User: Which surface of this target, a type II toxin-antitoxin RelE/ParE family toxin from Serratia, does the antibody Fv cover?
The target: MADIYLTKTFQGFAARERISDATIVKAAREMQHQRYDANLGGCVYKKRIARAGAGKRGGYRVLIVFRDEDRLFFMRGFAKSERENISADELQGLKHLAALYSWSTTGSYGG
The starting Fv: VH: EVQLVESGGGLVQPGGSLRLSCAASGFTFSDYDMHWVRQAPGKGLEWVAYIDPGIGLTYYADSVKGRFTISADTSKNTAYLQMNSLRAEDTAVYYCARNLDPTNPSYLGYWGQGTLVTVSS VL: DIQMTQSPSSLSASVGDRVTITCRASQSISNNLAWYQQKPGKAPKLLIYSASSLESGVPSRFSGSRSGTDFTLTISSLQPEDFATYYCQQVYIMPYTFGQGTKVEIK

Computed backbone of the complex, before any changes:
């Protein structure tokens, strides 16, 4: 079972989009089985999830997830209704933040 | 039927600029990812750029980063490749491609016919 | 970046031959590999995705397999329409790099 961490930005997104803990756990398990839409490098992934509550396909939310071994960090989320885009600078910033999480884990105990 | 049609190729001098277009039809444009792949004459395939039109997420090959910009206009179902500071090694046929399906999002299942860009003095 | 080393660079074969083309990744990519066929003057055509899954409309004489970081495209009985250039592509991590290609020519 992966340990799941949510950034404050992602928590706000999840609340606005009414994304349940069960949906997040499901996405995390899919990530553990290499089911994601793109590997962006630096252990940062793009993951689409189905729109909740409709019962039908016809949209999705896009998650940016950092994976460090057994830990998954849900960094950002996007829904079409919010009209948010991710810039190259923002993606690079998320990768730098992810690298800090990795170094912190490795430097703590090494084992 | 999924169709992708590239346009905008031509002859350009080194240091010049050119904008390629990829007109898409037969699918919901914002639900799929678009790529540019190029092939220099007599050479192999080289992946160039990626966009998720729904969120504006982009990624570039190192050989073009800082010089090329991929973009998309979802109201026109069109992806673009703005090519600046062109070099002789950018001479190639440029293909646009769409991912296979949502379950297999990384594979290039649909390709346009290609458009030729020639960078020569 | 992941390097994809494809071999051979070219081969000559007769109709009916079994043809094997290999592609080696510079690191583990799991099953994140595609095979494409390209004929002169045409766009590439996806043959195989996920290392071994056959794309719709592709003849069953084509197959793909993986052993560690080594990937193989096999044509069990070469047909006249199979003379083309074949490319592998890793789709594990961006940038999605291609192998250099294998040209299959008539003997």
């Amino acid at each position: 079972m992966a340990d799941i961490y949510l950034t404050k930005t992602f928590q706000g997104f999840a609340a606005r989009e009414r994304i349940s803990d069960a949906t997040i756990v499901k996405a995390a398990r899919e990530m553990q089985h290499q089911r994601y839409d793109a590997n962006l490098g630096g252990c940062v992934y793009k993951k689409r999830i189905a729109r909740a509550g409709a019962g039908k396909r016809g949209g999705y939310r896009v998650l940016i997830v950092f994976r460090d071994e057994d830990r998954l960090f849900f960094m950002r989320g996007f829904a079409k209704s919010e009209r948010e885009n991710i810039s190259a600078d923002e993606l690079q910033g998320l990768k730098h933040l992810a690298a800090l999480y990795s170094w912190s884990t490795t430097g703590s105990y090494g084992g | 039927e999924v169709q992708l049609v590239e346009s905008g190729g031509g002859l350009v001098q080194p240091g010049g600029s050119l904008r390629l277009s990829c007109a898409a039809s037969g699918f919901t444009f914002s639900d799929y990812d678009m790529h540019w792949v190029r092939q220099a004459p007599g050479k192999g395939l080289e992946w160039v750029a990626y966009i998720d039109p729904g969120i504006g997420l982009t990624y570039y090959a190192d050989s073009v980063k800082g010089r090329f910009t991929i973009s998309a206009d979802t109201s026109k179902n069109t992806a673009y490749l703005q090519m600046n500071s062109l070099r002789a090694e950018d001479t190639a046929v440029y293909y646009c491609a769409r991912n296979l399906d949502p379950t297999n999002p990384s594979y290039l299942g649909y390709w346009g016919q290609g458009t030729l860009v020639t960078v020569s003095s | 970046d992941i390097q994809m080393t494809q071999s051979p660079s070219s081969l000559s074969a007769s109709v009916g031959d079994r043809v094997t083309i290999t592609c080696r990744a510079s690191q583990s990519i799991s099953n994140n590999l595609a095979w494409y066929q390209q004929k002169p003057g045409k766009a590439p055509k996806l043959l195989i995705y996920s290392a071994s899954s056959l794309e719709s409309g592709v003849p069953s004489r084509f197959s793909g397999s993986r052993s560690g970081t080594d990937f193989t495209l096999t044509i069990s009985s070469l047909q006249p329409e199979d003379f083309a250039t074949y490319y592998c592509q890793q789709v594990y991590i961006m940038p999605y790099t291609f192998g250099q290609g294998t040209k299959v020519e008539i003997k």

Expert: It covers several strands and neighboring loops. The heavy chain (HC) meets target K46, R48 and K80, along with a hydrophobic patch at V62 and F78. The light chain (LC) lies along target N39 to G41. Numbering is sequential along each chain. Structures and outcomes alike are computed, with no measured affinity behind any verdict.

User: What does HC S30M do in CDR-H1?

Expert: It comes out level in the prediction. Serine hydrogen-bonds to target K80, whereas methionine packs against it, apparently an even trade. The starting Fv remains the working design.

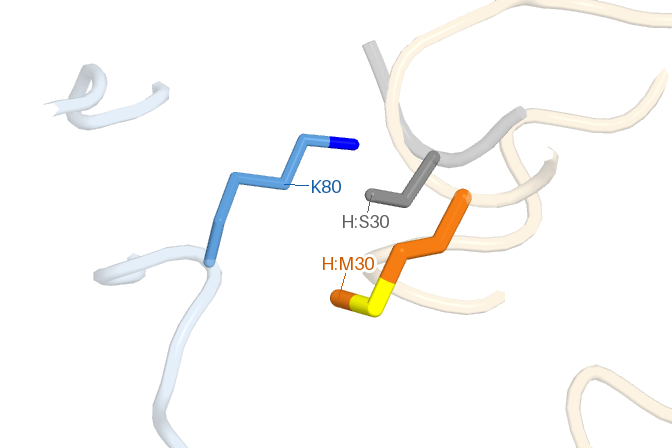
HC S30M beside target K80, with the old side chain gray, the new one orange and target residues blue. Throughout, dashed lines are the polar contacts of just the one model drawn; the discussion ignores those that don't recur across predictions.

User: And HC G56I+T58R in CDR-H2?

Expert: This variant falls far behind, with no reliable pose. The glycine only grazes target N85 and I86, and the threonine grazes L91. The loop may lack room for larger side chains, though either replacement could be responsible.

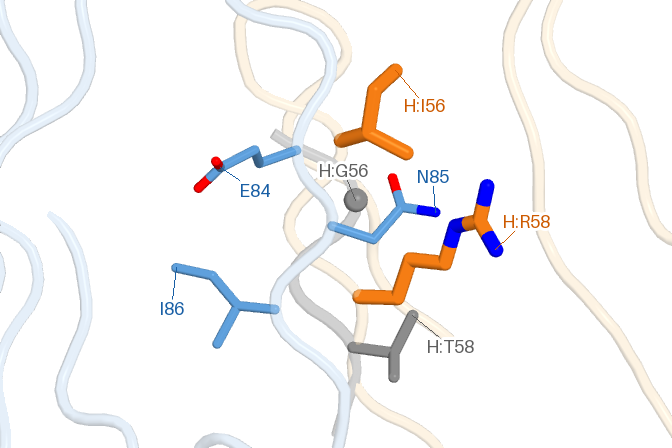
HC G56I+T58R with target E84, N85 and I86.

User: How about HC P102I+P105I in CDR-H3?

Expert: The prediction puts it far behind. HC P105 packs against target D37 and P102 brushes it, but the variant cannot be placed confidently. Prolines restrict the backbone, so losing both may loosen the loop.

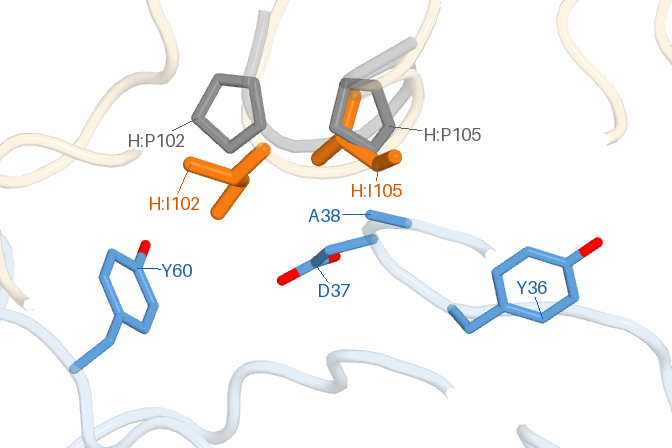
HC P102I+P105I with target Y36, D37, A38 and Y60.

User: What happens with HC S30Y+I55L?

Expert: It lands far behind, without a dependable pose. HC S30 bonds to target K80, while I55 in CDR-H2 rests on target V62 and F78 and shares a backbone hydrogen bond with I86. Leucine's different branching could spoil that fit, or tyrosine could be too bulky.

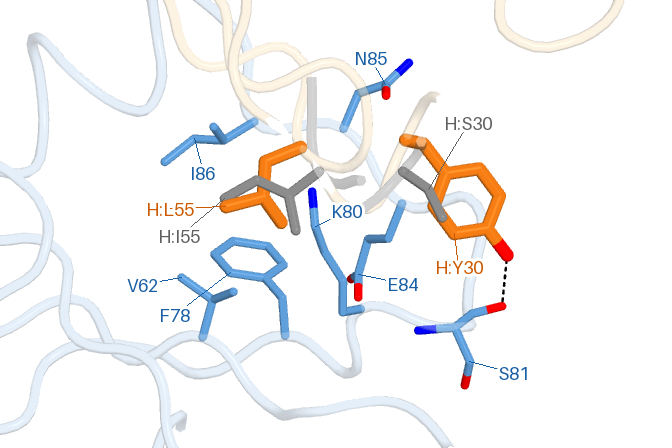
HC S30Y+I55L with target V62, F78, K80, S81, E84, N85 and I86.

User: And HC S30I+G54A?

Expert: The pair comes out ahead and becomes the working design. HC I30 packs against target K80 in place of serine's hydrogen bond, and its backbone bonds to target R48. In CDR-H2, position 54 goes from grazing target N85 to grazing R48. Alanine might steady the loop, but the two contributions are not separated.

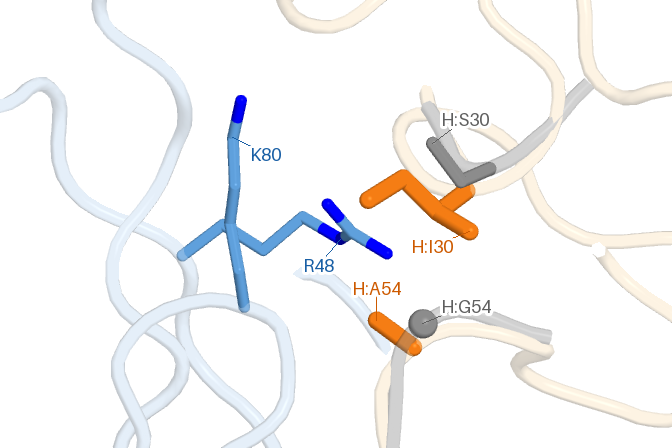
HC S30I+G54A with target R48 and K80.

User: What about LC I93N in CDR-L3?

Expert: That drops far behind in the prediction. Isoleucine lies against target N39 and G41, and asparagine yields no convincing pose. Glycine leaves the target's backbone exposed, which probably suits a nonpolar side chain lying across it.

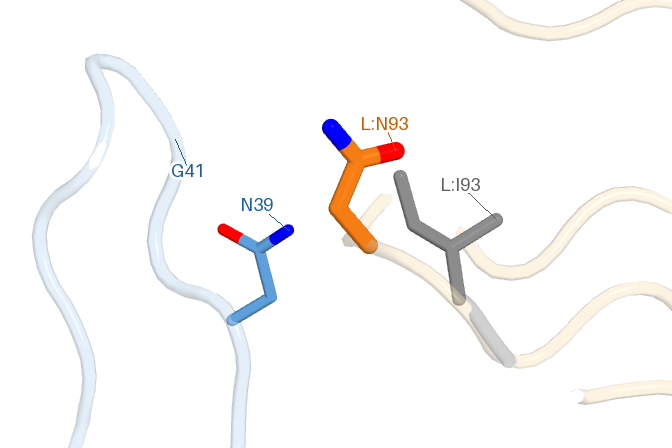
LC I93N with target N39 and G41.

User: How does HC L57F with LC Y92F fare?

Expert: It ends up far behind, its placement uncertain. In the working design, HC L57 packs against target L40 and the LC Y92 backbone bonds to target N39. A ring at 57 may crowd the site, although the missing tyrosine hydroxyl could also matter.

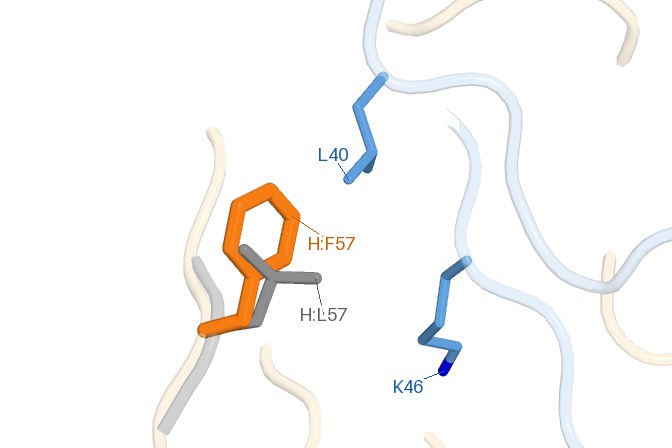
HC L57F, laid onto the earlier design's pose, with target L40 and K46.

User: And LC M94V in CDR-L3?

Expert: Valine leaves the variant far behind, with no trustworthy pose. Methionine makes a backbone-to-backbone hydrogen bond with target N39. Valine could in principle make it too, so the contact alone does not explain the result; branching close to the backbone may interfere.

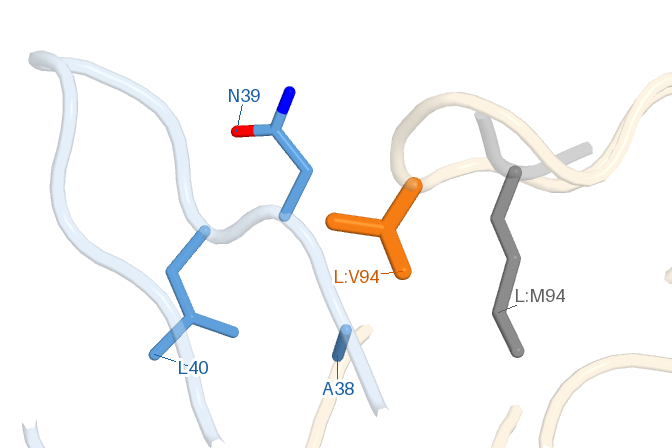
LC M94V with target A38, N39 and L40.

User: What does LC N32K do in CDR-L1?

Expert: It comes out ahead in the prediction and joins the working design. Asparagine has no lasting target contact, whereas lysine hydrogen-bonds to the backbone of target Q34 and packs against Q34 and Y36. Its length and polar tip seem to bring this loop within reach.

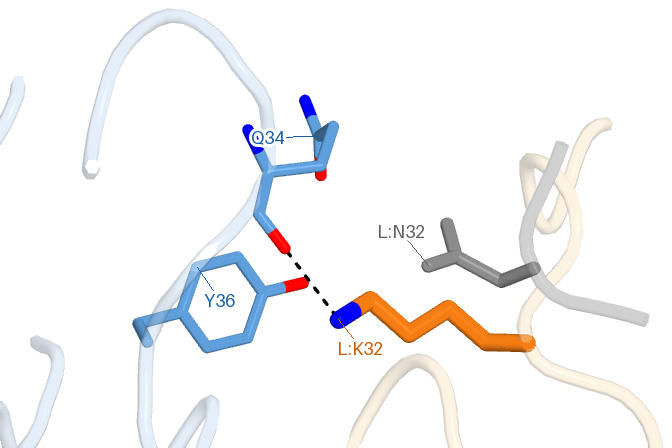
LC N32K with target Q34 and Y36.

User: And HC N99D in CDR-H3?

Expert: The prediction is about even, so it is not kept. Neither residue stays in touch with the target. A backbone hydrogen bond from LC Y92 to target Y36 appears, without evident benefit.

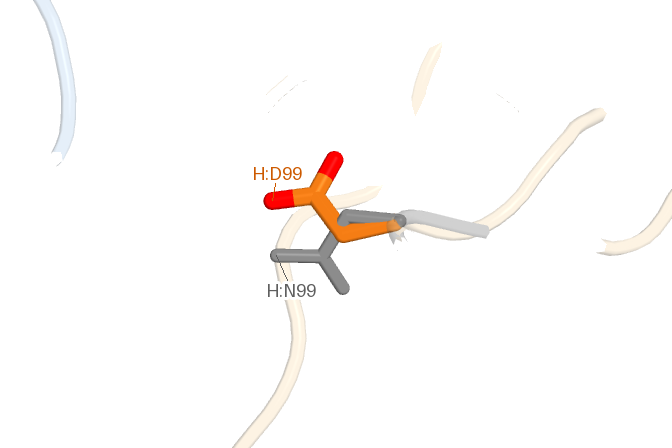
HC N99D, with no target residue close enough to be drawn.

User: What about HC I55V with LC Y96F?

Expert: Together they finish far behind. Valine still touches target V62 and F78, but loses isoleucine's packing and backbone bond with I86. In CDR-L3, phenylalanine loses tyrosine's faint contact with target D37 to N39, and LC K32 stops packing against Q34. Valine may be too short, though it is not tested alone.

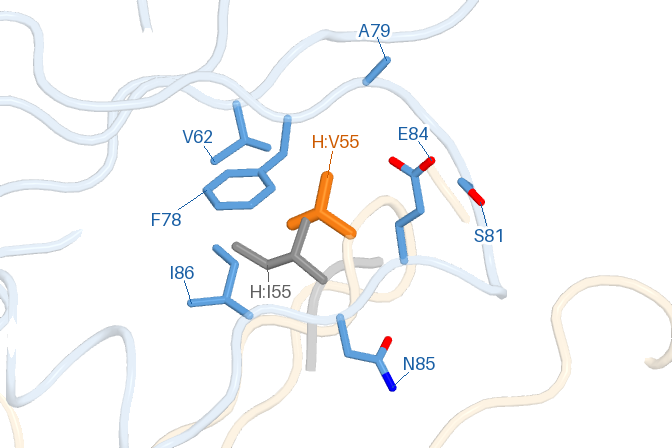
HC I55V with target V62, F78, A79, S81, E84, N85 and I86.

User: And HC I55L+L57S?

Expert: This variant comes out far behind and has no credible pose. In the working design, HC I55 covers target V62, F78 and I86, while L57 covers L40, K46, I86 and L91. Reshaping one and making the other small and polar plausibly disrupts this largely hydrophobic cluster.

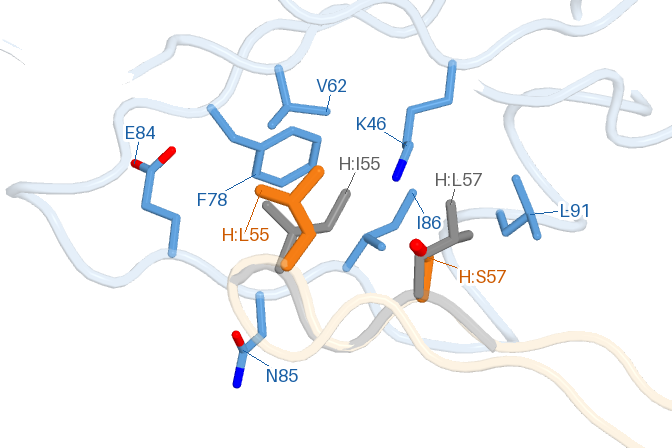
HC I55L+L57S, laid onto the earlier design's pose, with target K46, V62, F78, E84, N85, I86 and L91.

User: How does HC S106D do in CDR-H3?

Expert: It comes out behind. Serine hydrogen-bonds to the backbone of target D37, while aspartate only skims Y36, D37 and A38. Extra bulk and negative charge beside the target's own aspartate are the likely problem.

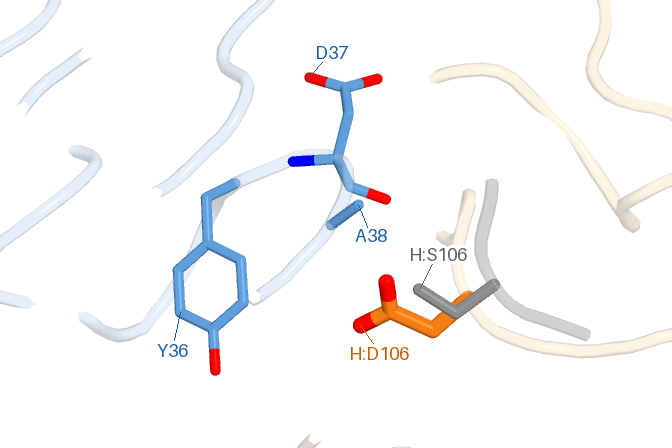
HC S106D with target Y36, D37 and A38.

User: What about HC I30S with LC E55Q?

Expert: The prediction has it roughly level, and the working design stands. HC position 30 returns from packing against target K80 to hydrogen-bonding with it. LC position 55, in CDR-L2, makes no persistent target contact either way. This hints that isoleucine is not essential to the earlier gain.

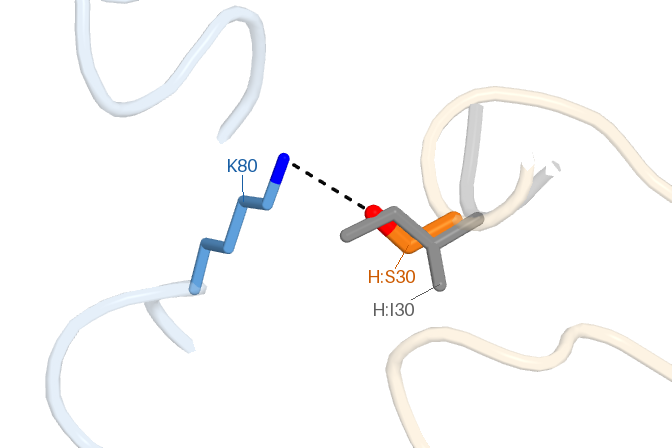
HC I30S with target K80.

User: And LC Y92L?

Expert: Leucine puts the variant behind. It only brushes target Y36 and N39, losing tyrosine's backbone bond to N39. LC M94 also loses its bond to N39, I93 its packing on G41, and K32 its packing on Q34. Tyrosine may therefore help position the surrounding LC loops.

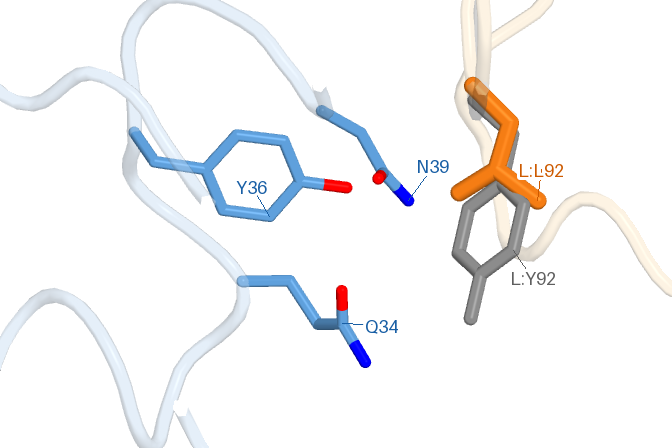
LC Y92L with target Q34, Y36 and N39.

User: What happens with HC D31F+I55L?

Expert: It trails far behind, with no pose to rely on. HC D31 in CDR-H1 forms a salt bridge with target K80 and a backbone bond to R48, and phenylalanine cannot supply that charge. Leucine again replaces the isoleucine against target V62, F78 and I86. Every variant carrying HC I55L falls far behind, but always with a second replacement.

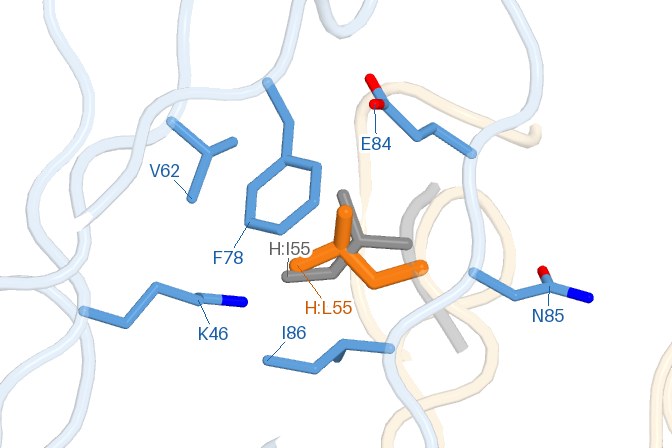
HC I55L with target K46, V62, F78, E84, N85 and I86.

User: How about LC K32L+I93S?

Expert: The prediction places it far behind. Leucine lacks lysine's hydrogen bond to target Q34 and makes only glancing contact with Q34 and Y36. Serine keeps contact with target N39 but loses G41. Both losses could contribute, in keeping with the single replacements at these positions.

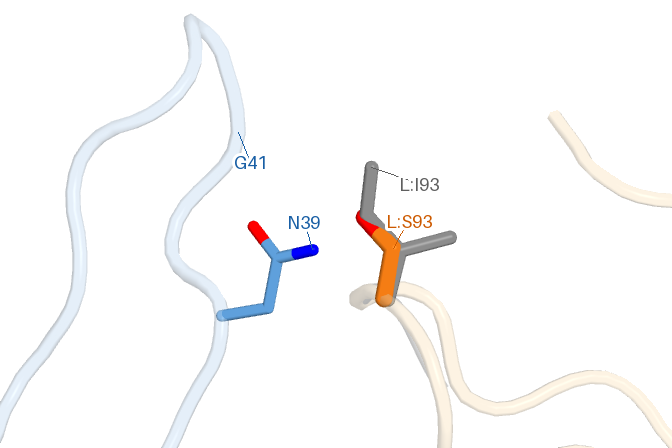
LC I93S with target N39 and G41.

User: And HC I30S+S106G?

Expert: This pair comes out ahead and becomes the working design. HC S30 trades packing for its hydrogen bond to target K80. Glycine gives up serine's bond to target D37, and HC P105 stops packing there. Meanwhile, the HC P102 backbone bonds to target R48 and HC T103 packs against Y60. Glycine may let CDR-H3 settle differently. The earlier level result involving HC I30S points toward glycine, though no variant isolates it.

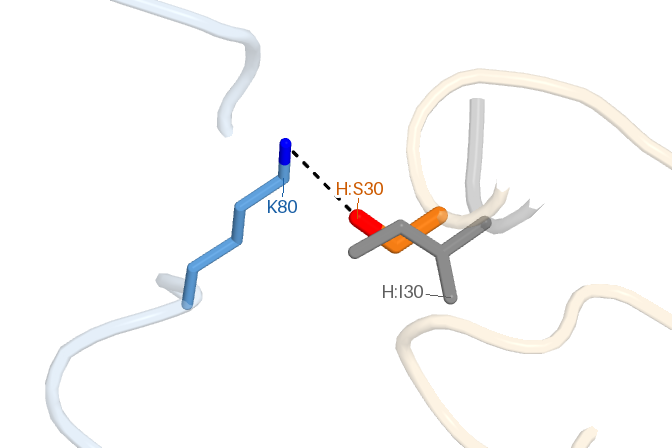
HC I30S with target K80.

User: Which design is best overall?

Expert: The one carrying HC G54A+S106G and LC N32K, with HC position 30 back at serine. It comes out far ahead of the start in the prediction, although its modelled interface is only moderately confident.
Its sequence: VH: EVQLVESGGGLVQPGGSLRLSCAASGFTFSDYDMHWVRQAPGKGLEWVAYIDPAIGLTYYADSVKGRFTISADTSKNTAYLQMNSLRAEDTAVYYCARNLDPTNPGYLGYWGQGTLVTVSS VL: DIQMTQSPSSLSASVGDRVTITCRASQSISNKLAWYQQKPGKAPKLLIYSASSLESGVPSRFSGSRSGTDFTLTISSLQPEDFATYYCQQVYIMPYTFGQGTKVEIK

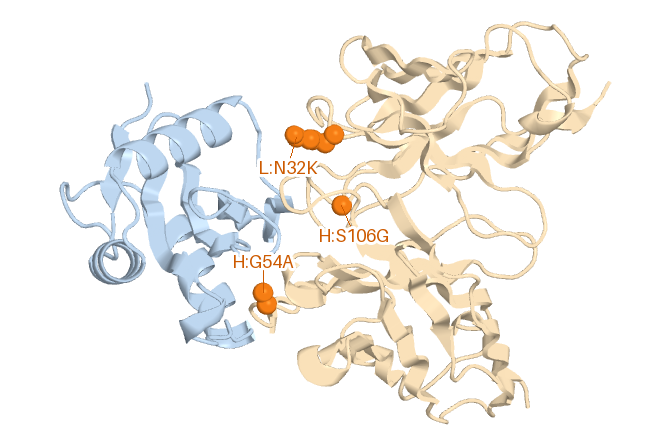
The final complex, with the target pale blue, the binder pale orange and side chains that differ from the start as orange spheres.

User: What does this target want from a binder?

Expert: The predictions favor acidic residues facing its basic patch: HC D33 and D52 pair with target K46 and R48, and HC D31 with K80. That pattern rests mainly on the modelled contacts. Beside it, they favor closely fitting aliphatic side chains, with HC I55 on target V62, F78 and I86, and HC L57 on L40, I86 and L91.

Along target N39 to G41, they favor tyrosine, isoleucine and methionine at LC 92 to 94, combining backbone hydrogen bonds with nonpolar packing. A long hydrogen-bond donor, lysine at LC 32, suits target Q34 and Y36. HC 30 tolerates serine, methionine or isoleucine, and the best design has small residues at HC 54 and 106.

The predictions argue against negative charge at HC 106, small polar residues at LC 93, valine at LC 94 and leucine at LC 92. Reshaping HC 55 or 57, enlarging HC 56 and 58, and removing the CDR-H3 prolines also look unfavorable, though that evidence comes only from paired replacements.